Side-chain changes in a nanobody against abasic site processing protein

The target, abasic site processing protein, has this sequence: MPGRLFLTAPIPALAAELGVPAAGLADEPPRANIAPGQQIVTLTEAGLVPMRWGIVPVGRVNARGRPVMEMLVNARSETVFDKSAFAGTGRAVVPVNGWYEWTGEKRRKTAWRIAPVGGGFLYFAAITDLWQAPGGMQVAQVATLTCPPNGDVGPVHHRMGVLLARKDIQTWLTSGEEAVRPLMRPWPDGRLQVTQAGDVDWSAP

The starting binder is a nanobody: QVQLVESGGALVQPGGSLRLSCAASGFTIRGMIVRWYRQAPGKEREWVAGMSPDGSYTSYEDSVKGRFTISRDDARNTVYLQMNSLKPEDTAVYYCNVVGYEPYWGQGTQVTVSS

In silico complex, binder last:
Amino acid sequence: MPGRLFLTAPIPALAAELGVPAAGLADEPPRANIAPGQQIVTLTEAGLVPMRWGIVPVGRVNARGRPVMEMLVNARSETVFDKSAFAGTGRAVVPVNGWYEWTGEKRRKTAWRIAPVGGGFLYFAAITDLWQAPGGMQVAQVATLTCPPNGDVGPVHHRMGVLLARKDIQTWLTSGEEAVRPLMRPWPDGRLQVTQAGDVDWSAP
Amino acid sequence: QVQLVESGGALVQPGGSLRLSCAASGFTIRGMIVRWYRQAPGKEREWVAGMSPDGSYTSYEDSVKGRFTISRDDARNTVYLQMNSLKPEDTAVYYCNVVGYEPYWGQGTQVTVSS
């Protein structure tokens, strides 16, 4: 399942592809190593906005009234609309150039880069939530949805992100749960390239 | 010179079996993803089967599950596809694909299932 992303294309290029303004994100640097808990570029009905990657499920707080720091970076598409923990979440899209998965044993892990054949963007289906802290401050949170892997991803991981075709993004963002359920399926085979990633500095932001 | 060479494609009757081989030279397949694809006339190339770098995970396109088996022999540097209970719909050129830092493709081998 996606636990490390990259978005290295200029945000103005992404914004043009999506037909939305780049807004305050136009100068975002290329990001080869996006980790859980970081702010990530997220598409909503209101346009491109930053959100924290990771959702604290509804109603869970610590003794100080702060969210339990056990956040969920992904949610399983098979059950997301049926779980009370995700009741009241909105829908969003997380655009990327691709993501990473790992295979192998702890001392000899191989990183794999997963990206679209021919370059360009991938669009993860996502859910979003506003966490309201004591005192009324709100934190926008996003989690990507997962599904069983297609033939491209299966050799390196037993889950993949739910990927949306560009034409389905508006439906995902605006339609009811029954209309969007068919969109939560593995991406068609043959459209993702999966290659070893030997050139990434995992210590860099 | 890096090369993948498929063999074993033939004309067979429905219900028959074939075993395809894909021999790699100029590099080792150990630690790489191995896959089979096929392309029927007038159709796009489609994924058929895949296997993880260590061989512990296999997956198949729905229409071939239970009939086809991918395997690898890293010591012989070869990938296999055992095809059983063949149907006319399995008629295609079959391609071996091996992926490390870059993808390698074979030239393909023709499988024809016809009575």
């Amino acid at each position: 399942m996606p636990g490390r992303l990259f978005l290295t294309a200029p945000i103005p290029a992404l914004a043009a592809e999506l037909g939305v303004p780049a807004a305050g994100l136009a100068d975002e640097p290329p990001r080869a190593n996006i980790a859980p808990g970081q702010q990530i570029v997220t598409l909503t009905e209101a346009g491109l906005v930053p959100m924290r990657w990771g959702i604290v499920p509804v109603g869970r707080v610590n003794a100080r009234g702060r969210p339990v720091m056990e956040m969920l970076v992904n949610a399983r598409s098979e059950t997301v609309f049926d779980k009370s923990a995700f009741a009241g979440t909105g829908r969003a899209v997380v655009p990327v150039n691709g993501w990473y998965e790992w295979t192998g044993e702890k001392r000899r892990k191989t990183a794999w880069r997963i990206a679209p054949v021919g370059g360009g963007f991938l669009y993860f289906a996502a859910i979003t939530d506003l966490w309201q802290a004591p005192g009324g401050m709100q934190v926008a949170q996003v989690a990507t949805l997962t599904c069983p892997p297609n033939g491209d991803v299966g050799p390196v991981h037993h889950r993949m992100g739910v990927l949306l075709a560009r034409k389905d993004i508006q439906t995902w963002l605006t339609s009811g749960e029954e209309a969007v359920r068919p969109l939560m399926r593995p991406w068609p085979d043959g459209r993702l390239q999966v290659t070893q990633a030997g050139d990434v500095d995992w210590s860099a932001p | 010179q890096v090369q993948l060479v498929e063999s074993g494609g033939a004309l067979v009757q429905p219900g028959g079996s074939l075993r395809l081989s894909c021999a790699a030279s100029g590099f080792t397949i150990r630690g790489m993803i191995v896959r089979w694809y096929r392309q029927a006339p007038g159709k796009e190339r489609e994924w058929v089967a895949g296997m993880s770098p260590d061989g512990s995970y296999t997956s198949y396109e729905d229409s071939v599950k239970g009939r086809f088996t991918i395997s690898r022999d890293d010591a012989r540097n070869t990938v296999y596809l055992q095809m059983n209970s063949l149907k006319p719909e399995d008629t295609a050129v079959y391609y071996c694909n091996v992926v490390g830092y870059e993808p390698y493709w074979g030239q393909g081998t023709q499988v024809t299932v016809s009575s």

The site combines target strand residues, including Trp112 and Val194 to Gln196, with loop residues such as Gly151, Asp152, Gly154, Pro155, Val156 and Asp189. Numbering runs sequentially along each chain, without an antibody scheme. All structures and binding outcomes here are computed rather than measured.

1. The binder's Glu102, in CDR3, only grazes target Thr195. Could Glu102Asp give a tighter hold? No, the predicted hold is looser, and the starting design remains the current lead. The mutant has no reliable pose. Aspartate keeps the charge on a shorter side chain, but so faint a contact hardly explains the loss.

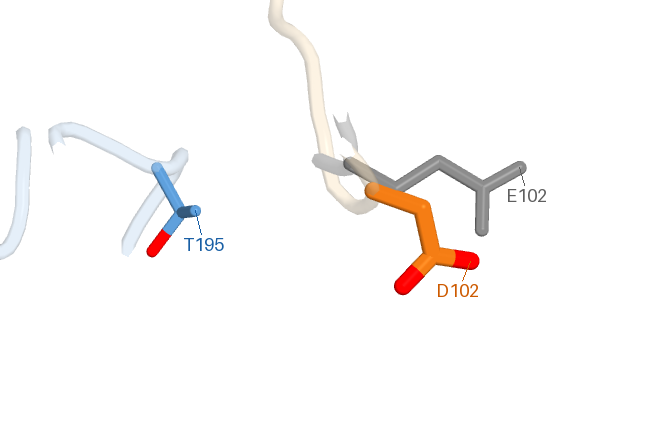
Glu102Asp is shown near target Thr195, with the old side chain gray, the new one orange and target residues blue. Throughout, dashed lines are the polar contacts of just the one model drawn; only those that persist from model to model count as bonds in the text.

2. Next door, Tyr101 rests against target Gln196. Is Tyr101Phe a gain, a loss or neutral for binding? It is a predicted loss, with no dependable placement on the target. Only a hydroxyl is removed, and the contacts do not show why that matters in this design.

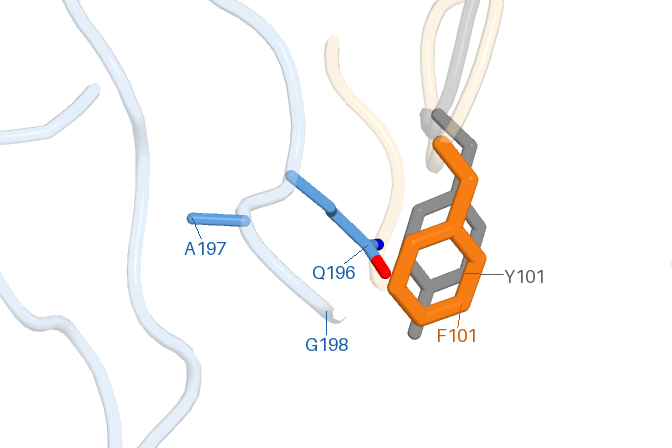
Tyr101Phe appears with target Gln196, Ala197 and Gly198.

3. Tyr57 in CDR2 lies against target Gly154 and Pro155. Does Tyr57Asp improve binding? No, modelled binding is worse, and the pose becomes uncertain. A short, charged side chain is probably a poor substitute for a ring that can cover glycine and proline.

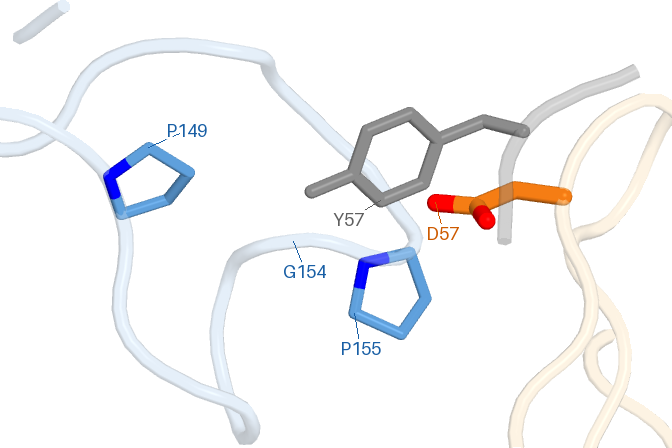
Tyr57Asp appears with target Pro149, Gly154 and Pro155.

4. Ser52 in CDR2 contacts target Pro155, while Gly100 in CDR3 forms a backbone-to-backbone hydrogen bond with target Gln196. Is binding preserved with Ser52Phe and Gly100Ser together? No, it is predicted to fall, and no convincing complex emerges. Both changes add bulk where the chains meet, so either could cause crowding.

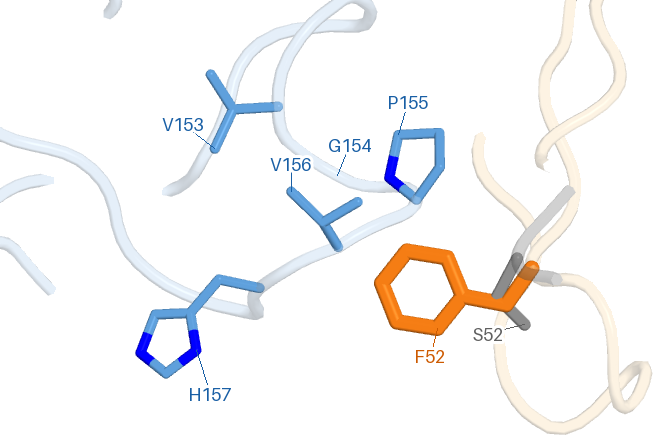
Ser52Phe is laid onto the earlier design's pose beside target Val153 through His157.

5. Ile33 in CDR1 nestles among target Trp112, Pro155, Val156 and Val194. Is Ile33Leu an upgrade? No, it is a computed downgrade, without a trustworthy pose. Leucine matches isoleucine in size and greasiness but branches farther from the backbone, suggesting that this hydrophobic patch selects for shape.

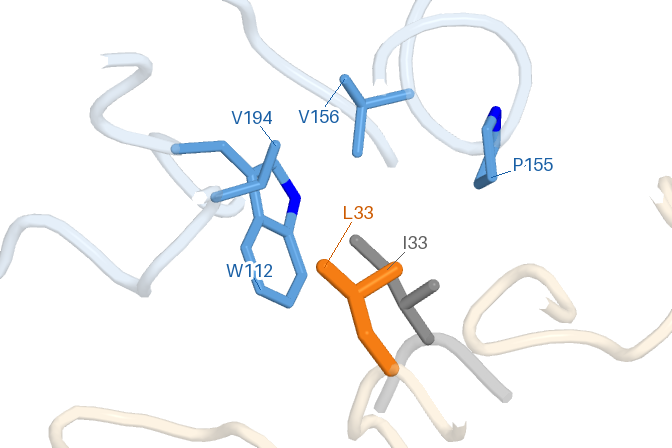
Ile33Leu is shown with target Trp112, Pro155, Val156 and Val194.

6. Arg35 in CDR1 hydrogen-bonds to the backbone of target Asp152, and the binder's Tyr57 covers target Gly154 and Pro155. Could Arg35Tyr with Tyr57Leu tighten the hold? Yes, the predicted hold is far tighter, and this mutant becomes the current lead. Tyr35 keeps a bond to the same backbone and also presses against target Asp152 and Pro155, whereas Leu57 only skims Gly154 and Pro155. The ring's added packing is a plausible cause, though this pair alone cannot assign the credit.

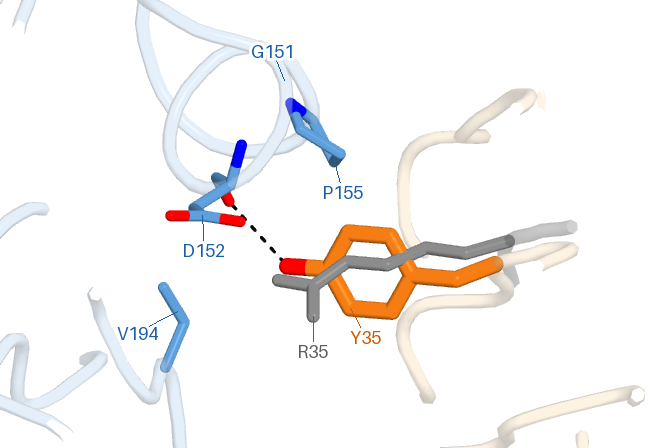
Arg35Tyr is shown with target Gly151, Asp152, Pro155 and Val194.

7. Gly50 in CDR2 just reaches target Pro155. Does Gly50Tyr count as a gain, a loss or neutral? It is a large predicted loss, leaving the binder's placement unclear. There is probably too little room beside the target loop for an aromatic ring here.

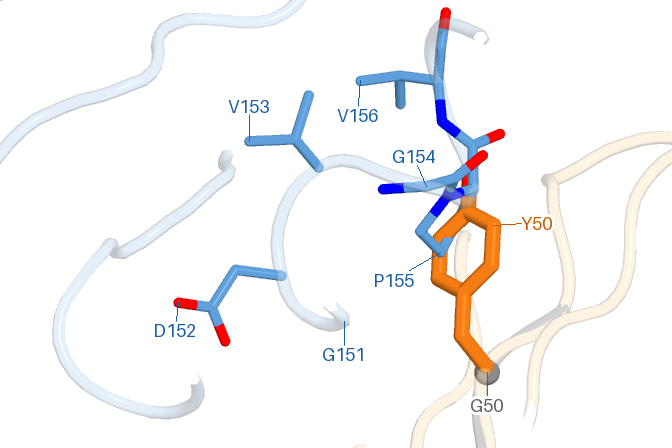
Gly50Tyr is laid onto the earlier design's pose beside target Gly151 through Val156.

8. The binder's Ser52 sits against target Pro155, and its Leu57 brushes target Gly154 and Pro155. Do Ser52Ile and Leu57Gly improve binding? No, computed binding is far worse, with no reliable pose. Isoleucine may crowd the proline, or glycine may leave CDR2 too flexible; the effects cannot be separated.

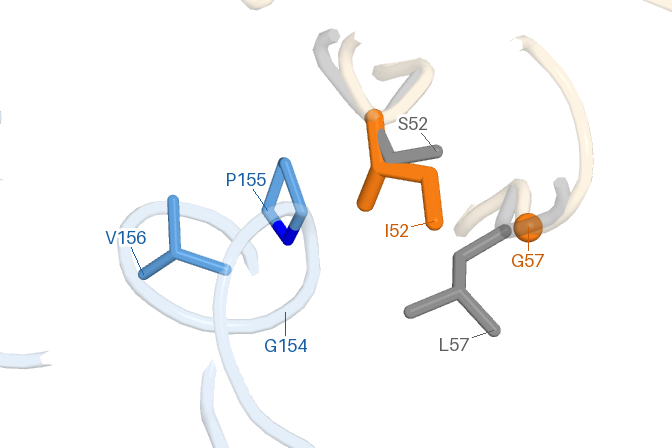
Ser52Ile and Leu57Gly are laid onto the earlier design's pose near target Gly154, Pro155 and Val156.

9. The binder's Gly100 pairs its backbone with that of target Gln196. Is binding preserved in Gly100His? No, it is sharply reduced in the prediction, and no clear binding arrangement remains. The close approach of the two backbones may depend on glycine's small size or conformational freedom.

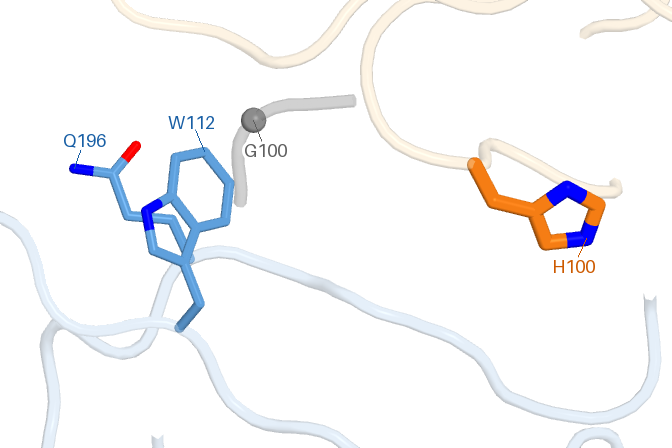
Gly100His is laid onto the earlier design's pose near target Trp112 and Gln196.

10. Pro103 in the binder's CDR3 makes glancing contact with target Thr195. Is Pro103Ala an upgrade? Yes, it is a predicted upgrade, and the change joins Tyr35 and Leu57 in the current lead. Ala103 has no consistent contact with the target, so the benefit seems indirect. Releasing proline's backbone constraint might let CDR3 settle more comfortably.

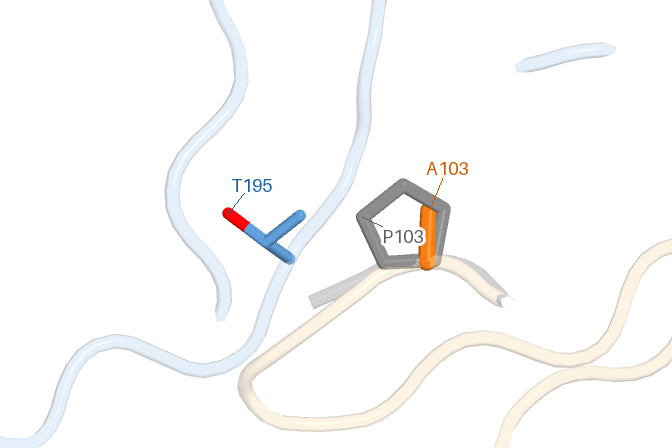
Pro103Ala appears beside target Thr195.

11. In the current lead, Ser52 still meets target Pro155, while Leu57 grazes only target Gly154. Could Ser52Phe with Leu57Gly strengthen the grip? No, the modelled grip is far looser, and the pose is unresolved. Crowding at binder position 52 is again plausible, but every larger residue there has arrived with a second change.

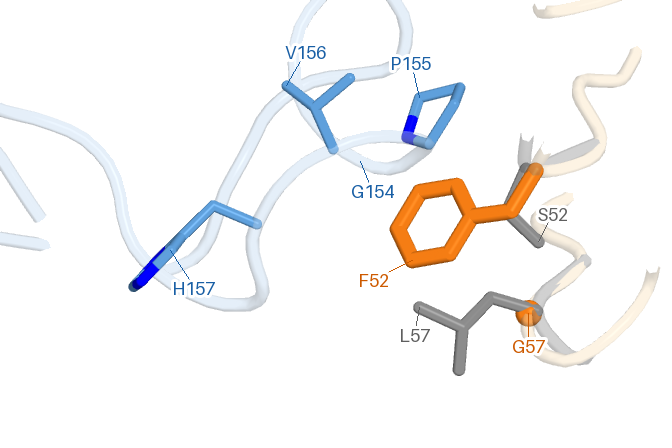
Ser52Phe and Leu57Gly are laid onto the earlier design's pose beside target Gly154 through His157.

12. Val99 in CDR3 leans on target Thr195. Is Val99Ser a gain, a loss or neutral? It is a large computed loss. The binder shifts, Ser99 hydrogen-bonds to the backbone of target Gly37, and Tyr101 loses the contact it makes with target Gly198 in the current lead. Valine's nonpolar branches probably help keep CDR3 in position, a role the new bond does not fill.

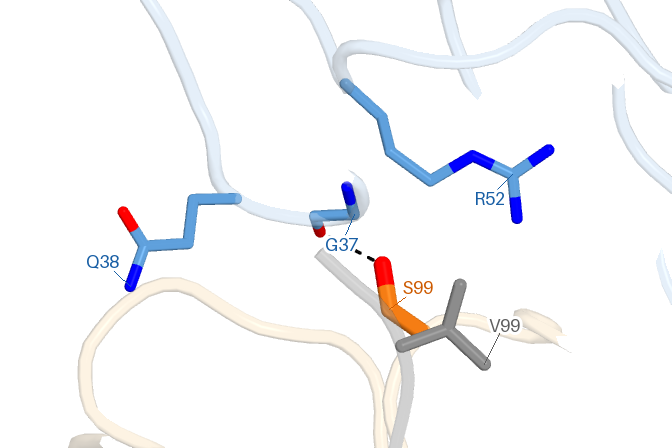
Val99Ser is shown near target Gly37, Gln38 and Arg52, with the old binder laid onto the new pose.

13. The binder's Ile33 still fits against target Trp112, Pro155, Val156 and Val194. Does Ile33Arg improve binding? No, predicted binding is far worse, and no credible pose is found. A long, charged side chain would likely be costly to bury among these nonpolar residues, on top of the shape mismatch suggested by leucine.

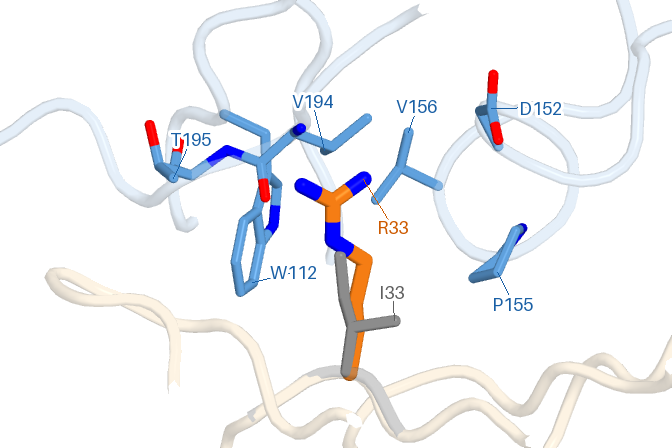
Ile33Arg is laid onto the earlier design's pose among target Trp112, Asp152, Pro155, Val156, Val194 and Thr195.

14. The binder's Leu57 has only slight contact with target Gly154. Is binding preserved with Leu57Tyr? It is predicted to be preserved and improved, making this the current lead. The restored tyrosine lies against target Gly154 and Pro155, where a flat ring probably fits better than leucine or aspartate. This implies that the gain in mutant 6 comes from Arg35Tyr, despite its partner change.

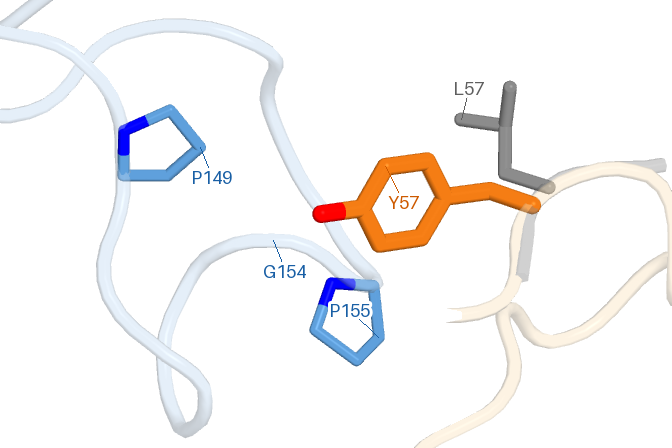
Leu57Tyr appears with target Pro149, Gly154 and Pro155.

15. The binder's Tyr101 rests on target Gln196 and Gly198. Is Tyr101Lys an upgrade? No, the prediction is more of a sidegrade, and the current lead stays. Lys101 keeps the Gln196 contact, perhaps through its hydrocarbon stem, and gives up Gly198 at little apparent cost.

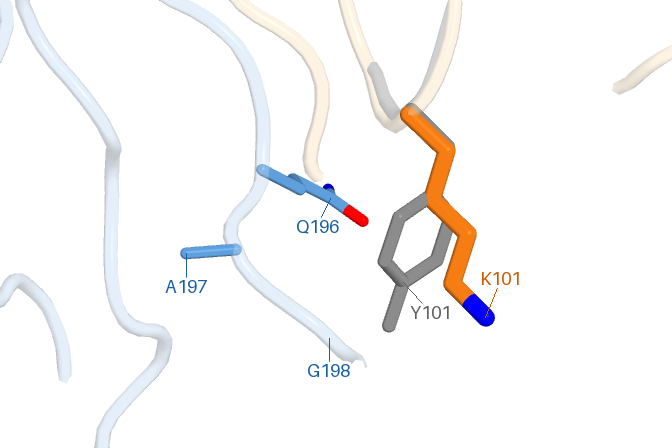
Tyr101Lys is shown with target Gln196, Ala197 and Gly198.

16. With the binder's Tyr101 still against target Gln196 and Gly198, could Tyr101Phe tighten the hold? No, the expected hold stays similar, and tyrosine is kept. Phe101 retains both contacts, so the hydroxyl seems dispensable here. The same change hurts the starting design, suggesting that the improved interface is more forgiving.

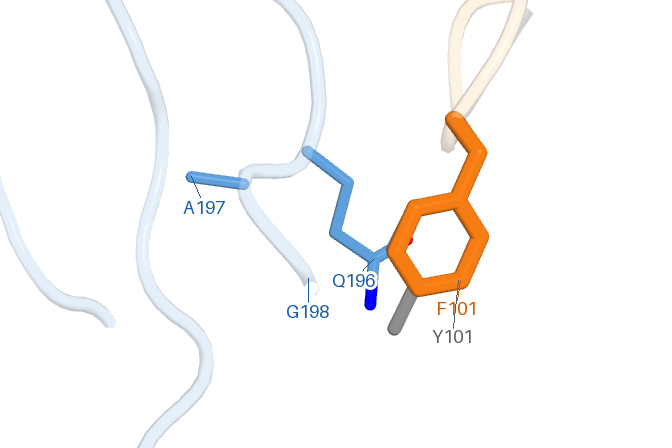
Tyr101Phe is shown beside target Gln196, Ala197 and Gly198.

17. The binder's Gly100 remains hydrogen-bonded to the backbone of target Gln196. Is Gly100Ala a gain, a loss or neutral? It is a large predicted loss. Ala100 keeps the backbone bond, so that contact does not explain the drop. Even a methyl group may crowd or strain this spot, which would also fit the histidine and serine results.

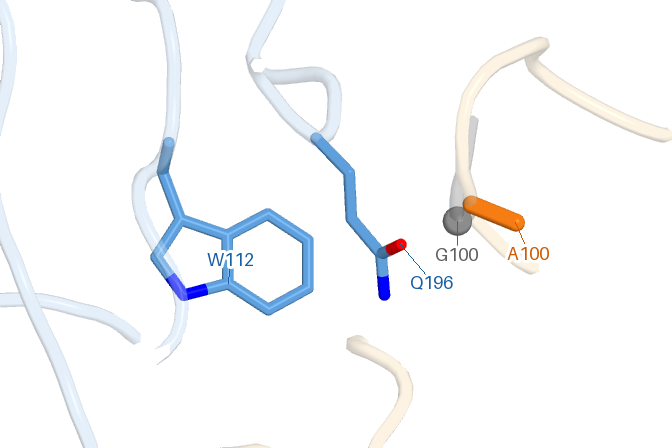
Gly100Ala appears with target Trp112 and Gln196.

The best design is mutant 14, which differs from the start by Arg35Tyr and Pro103Ala. Its interface is modelled with confidence, and its predicted binding is far better than the starting design's.

Its sequence is: QVQLVESGGALVQPGGSLRLSCAASGFTIRGMIVYWYRQAPGKEREWVAGMSPDGSYTSYEDSVKGRFTISRDDARNTVYLQMNSLKPEDTAVYYCNVVGYEAYWGQGTQVTVSS

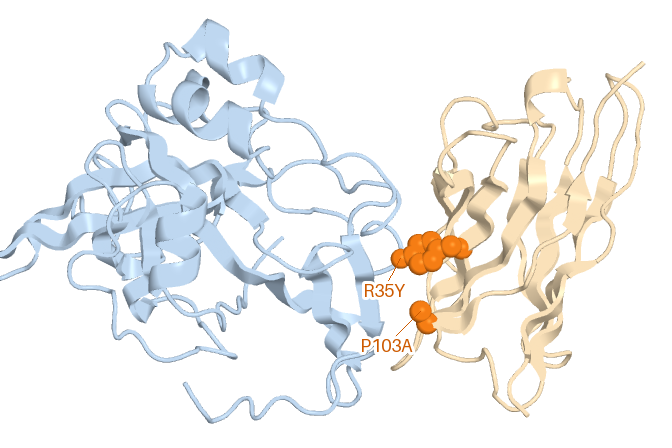
The final complex shows the target in pale blue and the binder in pale orange, with side chains that differ from the start as orange spheres.

The predictions favor a binder that closely surrounds target Pro155. That means isoleucine at binder position 33 for the hydrophobic patch extending to Trp112 and Val194, tyrosine at 35 to combine packing with a hydrogen bond to the Asp152 backbone, and tyrosine at 57 to cover Gly154 and Pro155. The binder's Trp47, against target Gly151 and Asp189, and its Pro53, against target Trp112, also belong to the interface, though neither is varied.

Along target Thr195 and Gln196, the predictions favor nonpolar valine at binder position 99 and glycine at 100. Position 101 accepts tyrosine, phenylalanine or lysine in the improved design, and alanine is preferred to proline at 103. They disfavor charge or altered branching at 33, aspartate at 57 or 102, serine at 99, a side chain at 100, and bulk at 50 and possibly 52.